The target is a FeoA domain protein from Thermoplasmata.

Target sequence: MQSTTAASADRGIPISLAKAGECGTVVRITGDAGTRKFLTDLGFTVGAQVQAVTDVKGSKILAVRGSRIAVDSRMASKIYFRPE

Starting minibinder sequence: LEELIEKLEKSDDVTKKDLIEVMNAMVDRYLELAKEKKESKEKFEEGLKEFVRLFKRLAKVLKRVLKKKPELKPYIDNIEFIFELFHDYLINN

Predicted complex (target, then binder):
């Protein structure tokens, strides 16, 4: 059965919900312009491959563009990815 | 990490790319320390002391950078967040 609701499938899920080790592709960055700029500078751009490496007290270590970056849960919730 | 701190101590033009490299180096050092904690209490305690010492050096650099380039505050804040998070986690786990 295919569900094709545009809001759900096209938007991905927040990476804050990812399981440790889960990989995927960034599909959307949310937040105000400053937040989006900051996350983009860290390497979180649409189409970028990303991995949720592990959690540290609710924050996440993420791998993107060959770097490992830590973000708190608020920032992680602004990065939407499509799990592979 | 120490080499990157030395570079920044001598630099008169610290960039956001430099600060992102610091973030990555700190995450990498955390992962090493977490592994050492499981292998040897002595190696872990020595490594943790060095991690704190290196951050104290880095903090001096970050204060200088923030005064000169206040636009880098979000990156500096994230570096301080990373240190606080990792230090607290390593002590308590």
């Amino acid at each position: 059965m295919q569900s094709t609701t545009a809001a759900s499938a096209d938007r991905g899920i927040p990476i804050s919900l990812a399981k440790a080790g889960e990989c995927g592709t960034v599909v959307r960055i949310t937040g105000d312009a400053g937040t989006r700029k900051f996350l983009t500078d860290l390497g979180f751009t649409v189409g970028a491959q990303v991995q949720a490496v592990t959690d540290v007290k609710g924050s996440k270590i993420l791998a993107v563009r060959g770097s490992r970056i830590a973000v708190d849960s608020r920032m992680a919730s602004k990065i939407y990815f499509r799990p592979e | 990490l120490e080499e990157l701190i030395e570079k920044l101590e001598k630099s008169d033009d610290v960039t956001k790319k430099d600060l992102i490299e610091v973030m990555n180096a700190m995450v990498d050092r955390y992962l090493e320390l977490a592994k050492e904690k499981k292998e040897s209490k002595e190696k872990f305690e020595e490594g943790l002391k060095e991690f704190v010492r290196l951050f104290k050096r880095l903090a001096k650099v970050l204060k200088r950078v923030l005064k000169k380039k206040p636009e880098l505050k979000p990156y500096i804040d994230n570096i301080e967040f990373i240190f606080e998070l990792f230090h607290d986690y390593l002590i308590n786990n």

All structures and binding effects here are computed predictions rather than measurements, and they may be mistaken.

## Candidate 1: L33I

The edit L33I changed a leucine in the binder's helix 2 that had no steady contact with the target. Predicted binding was essentially unchanged, and the starting design remained the running best. The isoleucine did not engage the target either, which probably explains why the swap mattered so little.

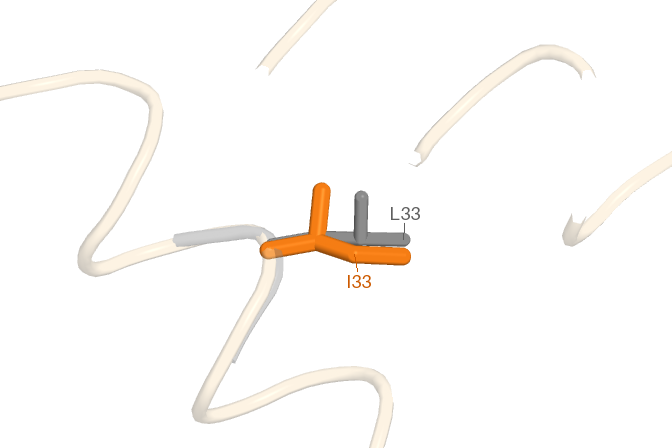
L33I, with no target residue near enough to draw; close-ups show the old side chain in gray, the new one in orange and target residues in blue. In every panel, a dashed line is a polar contact in that particular model; the discussion ignores those that don't recur across predictions.

## Candidate 2: L31E/F81S/I82V

The binder's L31 grazed target I61 and R68. In helix 4, F81 lay against target A70, V71 and D72, and I82 against A70. With L31E/F81S/I82V, predicted affinity fell sharply.

E31 formed a salt bridge with R68, S81 hydrogen-bonded to D72, and V82 touched A70 and V71. However, the aromatic packing at 81 was gone, and binder N24 lost its hold on target S67 and R68. The new polar contacts may have been poor compensation.

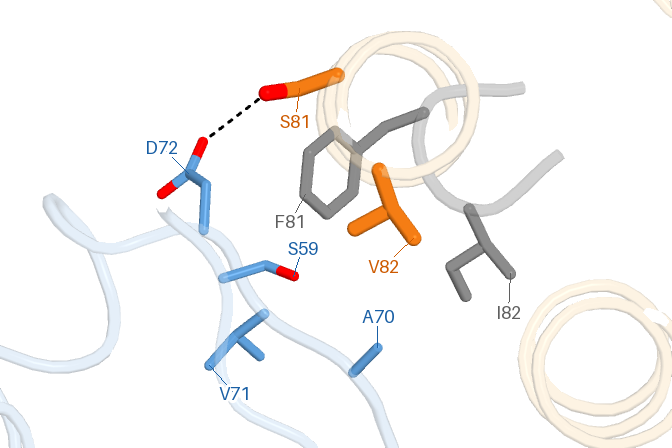
F81S and I82V beside target S59, A70, V71 and D72.

## Candidate 3: Y30F/L85I/F86M

Binder Y30 and F86 both rested on target V56 and I61, while L85 touched V56 and S59. Y30F/L85I/F86M was predicted to destabilize the complex.

F30 kept only I61, I85 kept only V56, and M86 made no lasting contact. Thinner coverage of this hydrophobic patch was a likely cause.

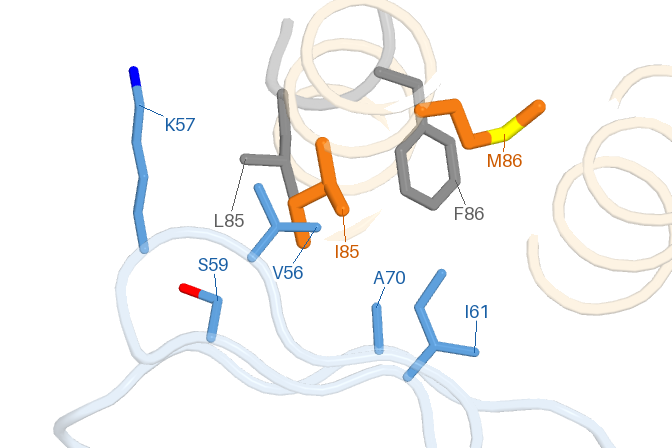
L85I and F86M with target V56, K57, S59, I61 and A70.

## Candidate 4: N24E/N78W/Y89W

Binder N24 touched target S67 and hydrogen-bonded to the backbone of R68. N78 contacted target F38, and Y89 lay on V56 and K57. N24E/N78W/Y89W was predicted to bind better and became the running best.

E24 lost the backbone bond, and W89 touched the same residues as the tyrosine. W78 spread across target F38, L42 and I69 and hydrogen-bonded to the A70 backbone. That pairing of a ring with a hydrogen-bond donor may have helped, though the edits were not tested separately.

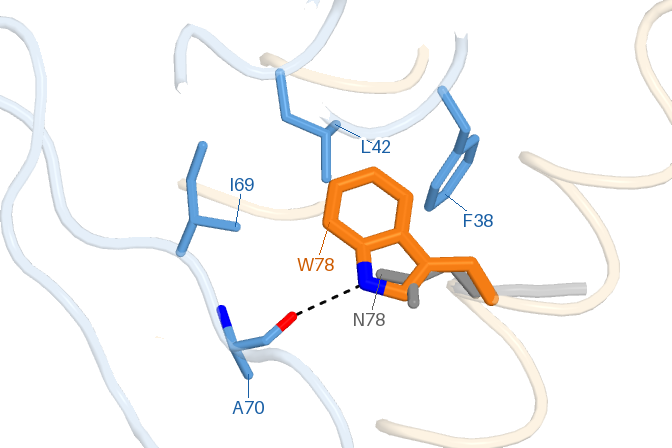
N78W among target F38, L42, I69 and A70.

## Candidate 5: I82M

I82M replaced a branched binder side chain that sat against target A70. The candidate scored below the running best.

Methionine still reached A70, but binder W78 lost target L42 and F86 lost V56, while other contacts appeared. The longer, more flexible side chain may have unsettled its neighbors.

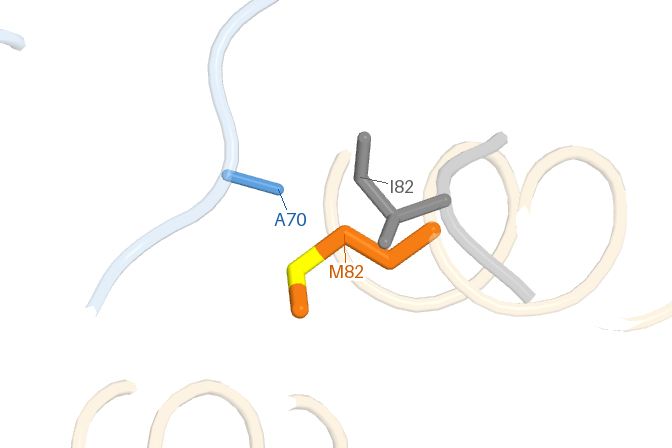
I82M next to target A70.

## Candidate 6: Y75L

The binder's Y75 packed against target F38 and hydrogen-bonded to D41. Y75L reduced predicted binding greatly.

No reliable bound arrangement emerged, so there were no new contacts to interpret. Leucine has neither an aromatic ring nor a hydroxyl, and this spot plausibly needed one or both.

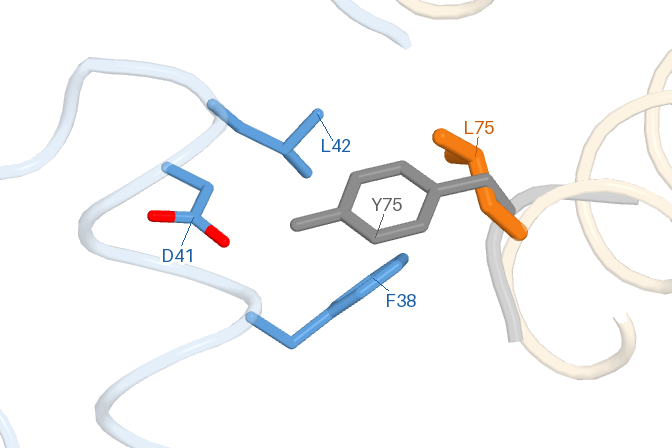
Y75L near target F38, D41 and L42.

## Candidate 7: E24F/L31K/D88T

In the running best, binder E24 touched target S67, L31 leaned on I61 and R68, and D88 formed a salt bridge with K57. E24F/L31K/D88T was predicted to bind far worse.

The binder's placement became uncertain. A lysine near R68 could have been repelled, and threonine could not keep the salt bridge, but the loss could not be traced to one edit.

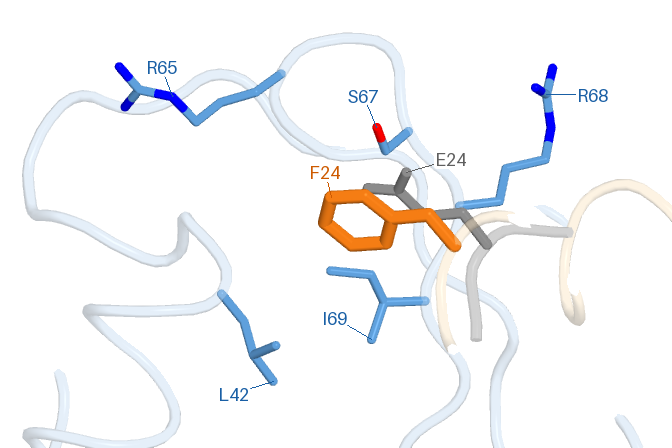
E24F with target L42, R65, S67, R68 and I69.

## Candidate 8: E24N/Y75L/W78N

E24N/Y75L/W78N restored two starting asparagines and again replaced the tyrosine. Binder E24 had touched target S67, Y75 had held F38 and D41, and W78 had covered F38, L42 and I69 while bonding to the A70 backbone. Predicted affinity dropped steeply.

N24 regained its bond to the R68 backbone, but L75 and N78 touched only F38. Since Y75L had been very costly alone, it probably contributed here too.

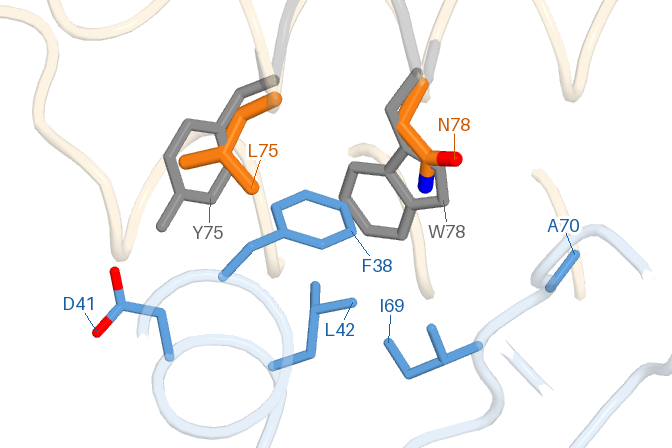
W78N and Y75L facing target F38, D41, L42, I69 and A70.

## Candidate 9: W78H

W78H put a smaller ring in place of the tryptophan that spanned target F38, L42 and I69 and bonded to the A70 backbone. The edit was predicted to stabilize the complex, making this the running best.

H78 kept the backbone bond and packed against F38 and the target's M75. Several binder contacts returned: M23 with target L42, Y75 with D41, and F81 with V71, although I82 left A70 and L85 left K57. Histidine apparently supplied the hydrogen bond while leaving its neighbors more room.

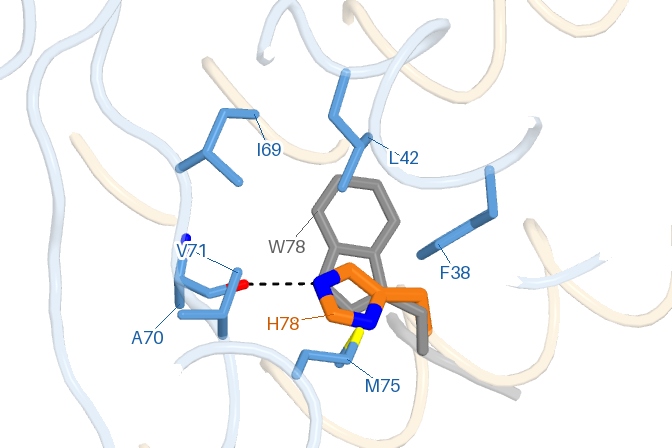
W78H amid target F38, L42, I69, A70, V71 and M75.

## Candidate 10: Y75V/L85Q/D88L

Binder Y75 engaged target F38 and D41, L85 rested on V56 and S59, and D88 paired with K57. Y75V/L85Q/D88L scored far below the running best.

The modelled complex was too uncertain to read. Losing the tyrosine might have been enough, though the edits also placed a polar group by hydrophobic V56 and removed the charge facing K57.

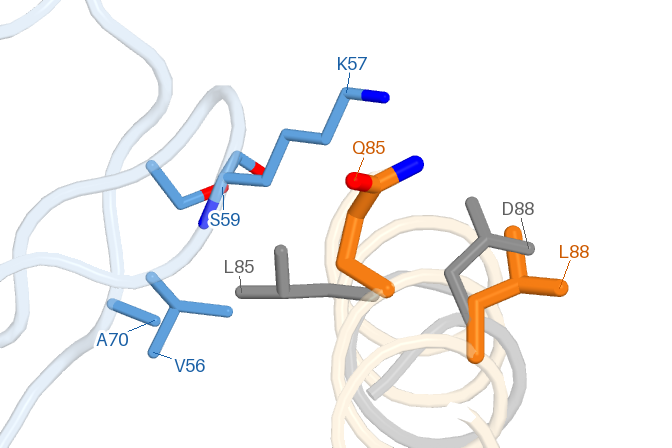
L85Q and D88L alongside target V56, K57, S59 and A70.

## Candidate 11: K16E/E24D/F81I

The binder's K16 made a salt bridge with target D41, despite sitting near the like-charged K37. E24 touched target S67 and I69, and F81 covered V71 and D72. Predicted binding was much reduced by K16E/E24D/F81I.

D24 hydrogen-bonded to the R68 backbone, but E16 had no stable contact and I81 only brushed D72. Reversing the charge opposite D41 and removing the ring at 81 were both plausible costs.

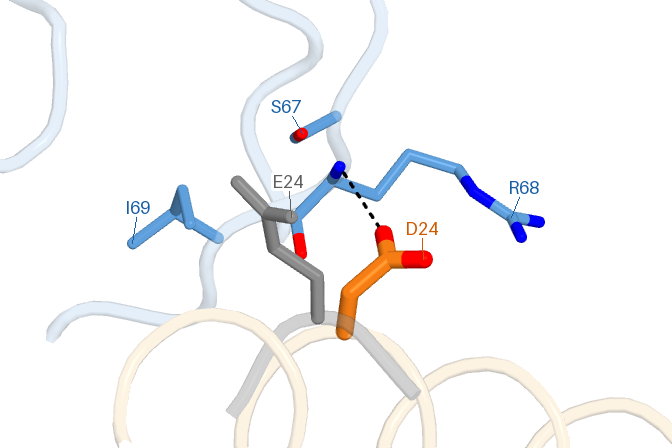
E24D beside target S67, R68 and I69.

## Candidate 12: M23G/V27A/H78N

Binder M23 touched target L42, V27 nestled against I61, R68 and I69, and H78 met F38, the target's M75 and the A70 backbone. M23G/V27A/H78N was predicted to destabilize the complex severely.

G23 lost contact, A27 no longer reached I69, and N78 kept F38 and the backbone bond but not target M75. The salt bridge from binder D88 to K57 also disappeared. Shrinking all three residues probably loosened the interface, and glycine may have weakened the helix.

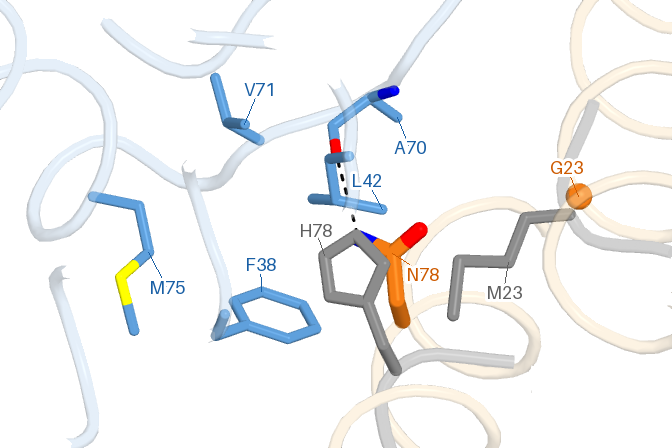
H78N and M23G with target F38, L42, A70, V71 and M75.

## Candidate 13: V27I

V27I added a single carbon to the binder valine that sat against target I61, R68 and I69. Predicted affinity fell a long way.

Isoleucine kept those contacts and added A70, while binder L31 lost I61. The contacts alone did not explain so large a drop, though the site may have been too tight for extra bulk.

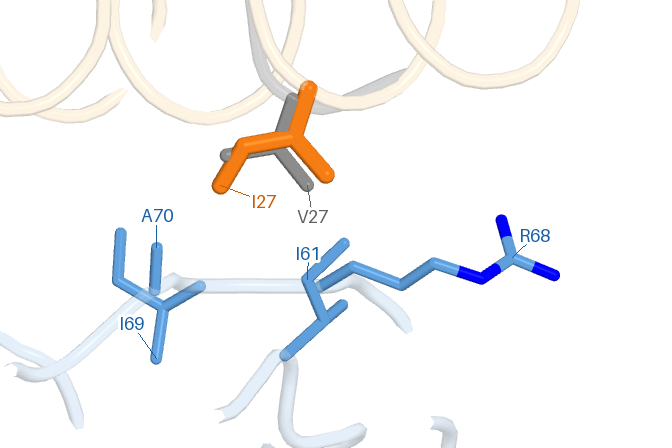
V27I against target I61, R68, I69 and A70.

## Candidate 14: Y75A/H78D/D88N

Binder Y75 and H78 both touched target F38 and hydrogen-bonded to D41 and the A70 backbone, respectively. D88 paired with target K57. Y75A/H78D/D88N scored well below the running best.

No dependable binding mode was found. Removing both rings from F38 was a likely factor, alongside the loss of the charge at 88.

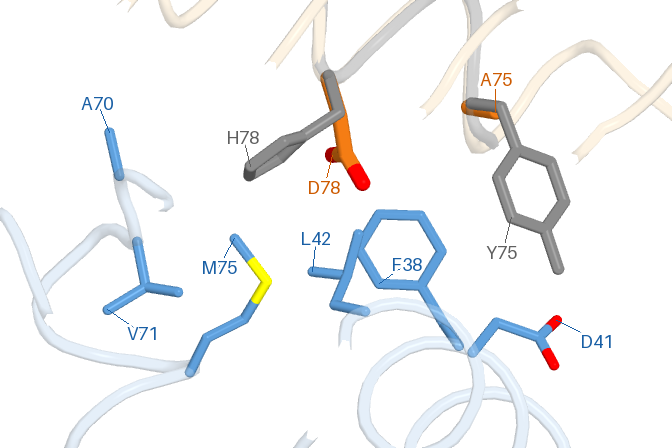
H78D and Y75A, laid onto the earlier design's pose, with target F38, D41, L42, A70, V71 and M75.

## Candidate 15: Y75N

Y75N substituted a small polar residue for the binder tyrosine that contacted target F38 and bonded to D41. The candidate was predicted to bind much worse.

N75 hardly reached F38 and made no bond to D41. Together with Y75L, this suggested that neither hydrophobicity nor polarity alone could replace tyrosine's ring and far-reaching hydroxyl.

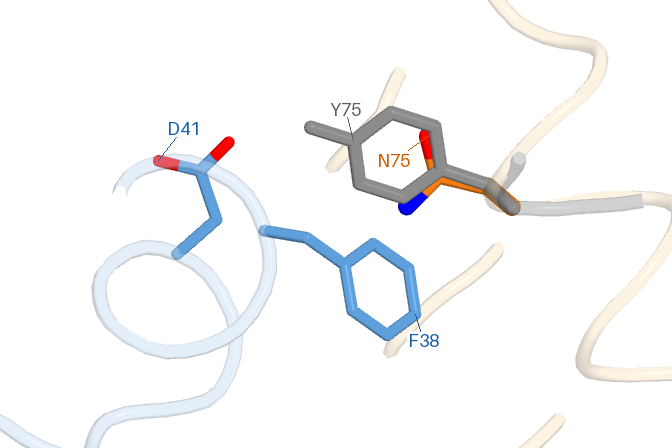
Y75N opposite target F38 and D41.

## Candidate 16: M23A/E24N/W89S

Binder M23 lay on target L42, E24 on S67 and I69, and W89 on V56. With M23A/E24N/W89S, predicted binding improved, and the candidate became the running best.

A23 just grazed I69, N24 recovered the hydrogen bond to the R68 backbone, and S89 touched K57. Binder H78 shifted from the target's M75 onto L42. The restored bond or reduced crowding could have helped, but no edit was isolated.

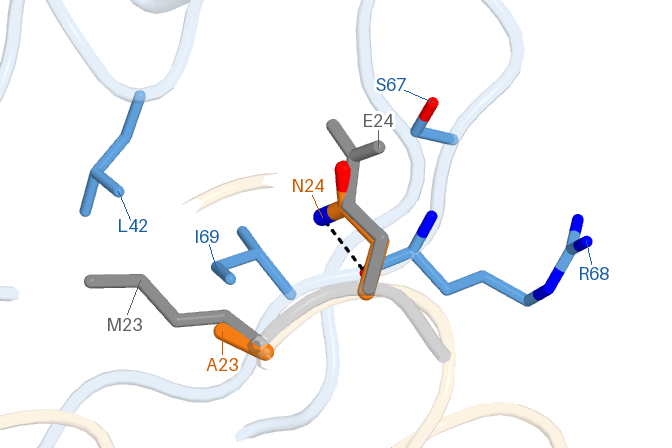
E24N and M23A near target L42, S67, R68 and I69.

## Candidate 17: L31Y/H78Y/F81Y

Binder L31 touched target I61 and R68. H78 packed on F38, L42 and I69 and bonded to the A70 backbone, while F81 covered A70, V71 and D72. L31Y/H78Y/F81Y reduced predicted binding drastically.

Y31 kept the leucine's contacts, Y78 kept the backbone bond, and Y81 added hydrogen bonds to target S59 and the backbone of V71 and D72. Yet binder V27 lost I61 and I69, and Y30 lost I61. The bulkier side chains may have pushed helix 2 away.

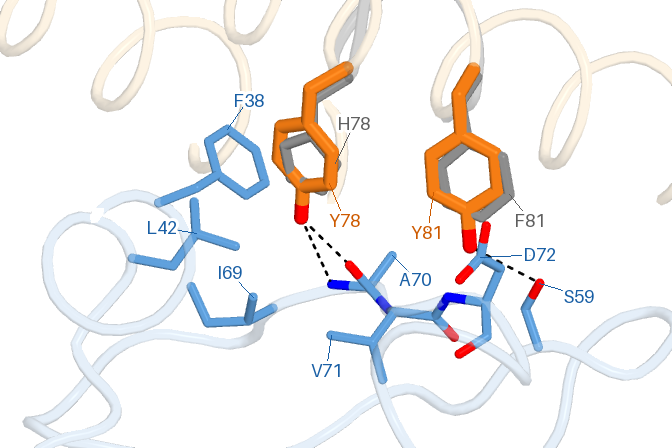
H78Y and F81Y with target F38, L42, S59, I69, A70, V71 and D72.

## What the predictions favor

Candidate 16 was the overall best, scoring far above the start with a confidently predicted interface. Its net edits were M23A/N78H/Y89S.

Final sequence: LEELIEKLEKSDDVTKKDLIEVANAMVDRYLELAKEKKESKEKFEEGLKEFVRLFKRLAKVLKRVLKKKPELKPYIDHIEFIFELFHDSLINN

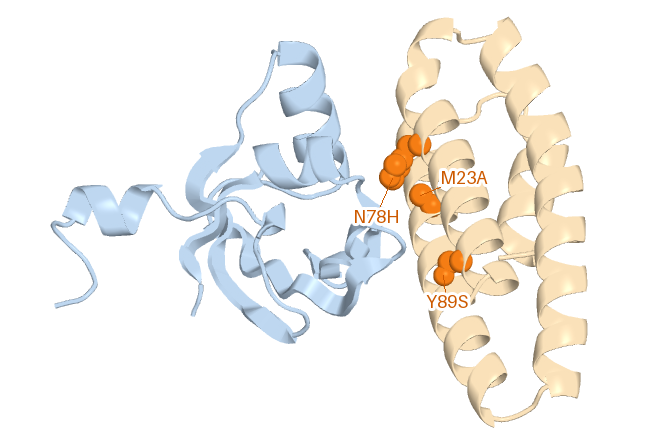
The final complex, with the target in pale blue, the binder in pale orange and side chains that differ from the start as orange spheres.

Single edits gave the clearest guidance for the binder. The predictions favor tyrosine at 75, spanning target F38 and D41, and histidine over tryptophan at 78, packing on F38 while bonding to the A70 backbone. They also prefer valine to isoleucine at 27, against target I61, R68 and I69, and isoleucine to methionine at 82.

Combined edits suggest keeping hydrophobic Y30, L31, L85 and F86 around target V56 and I61, phenylalanine at 81 over A70 to D72, and asparagine at 24 for the R68 backbone. Binder K16, D28 and D88 supplied opposite charges for target D41, R68 and K57, though none was tested alone. Small residues were acceptable at 23 and 89.

The predictions argue against replacing Y75, enlarging V27, or trading hydrophobic packing for extra polar contacts. On this target, a snug modelled fit appeared to matter more than adding interactions.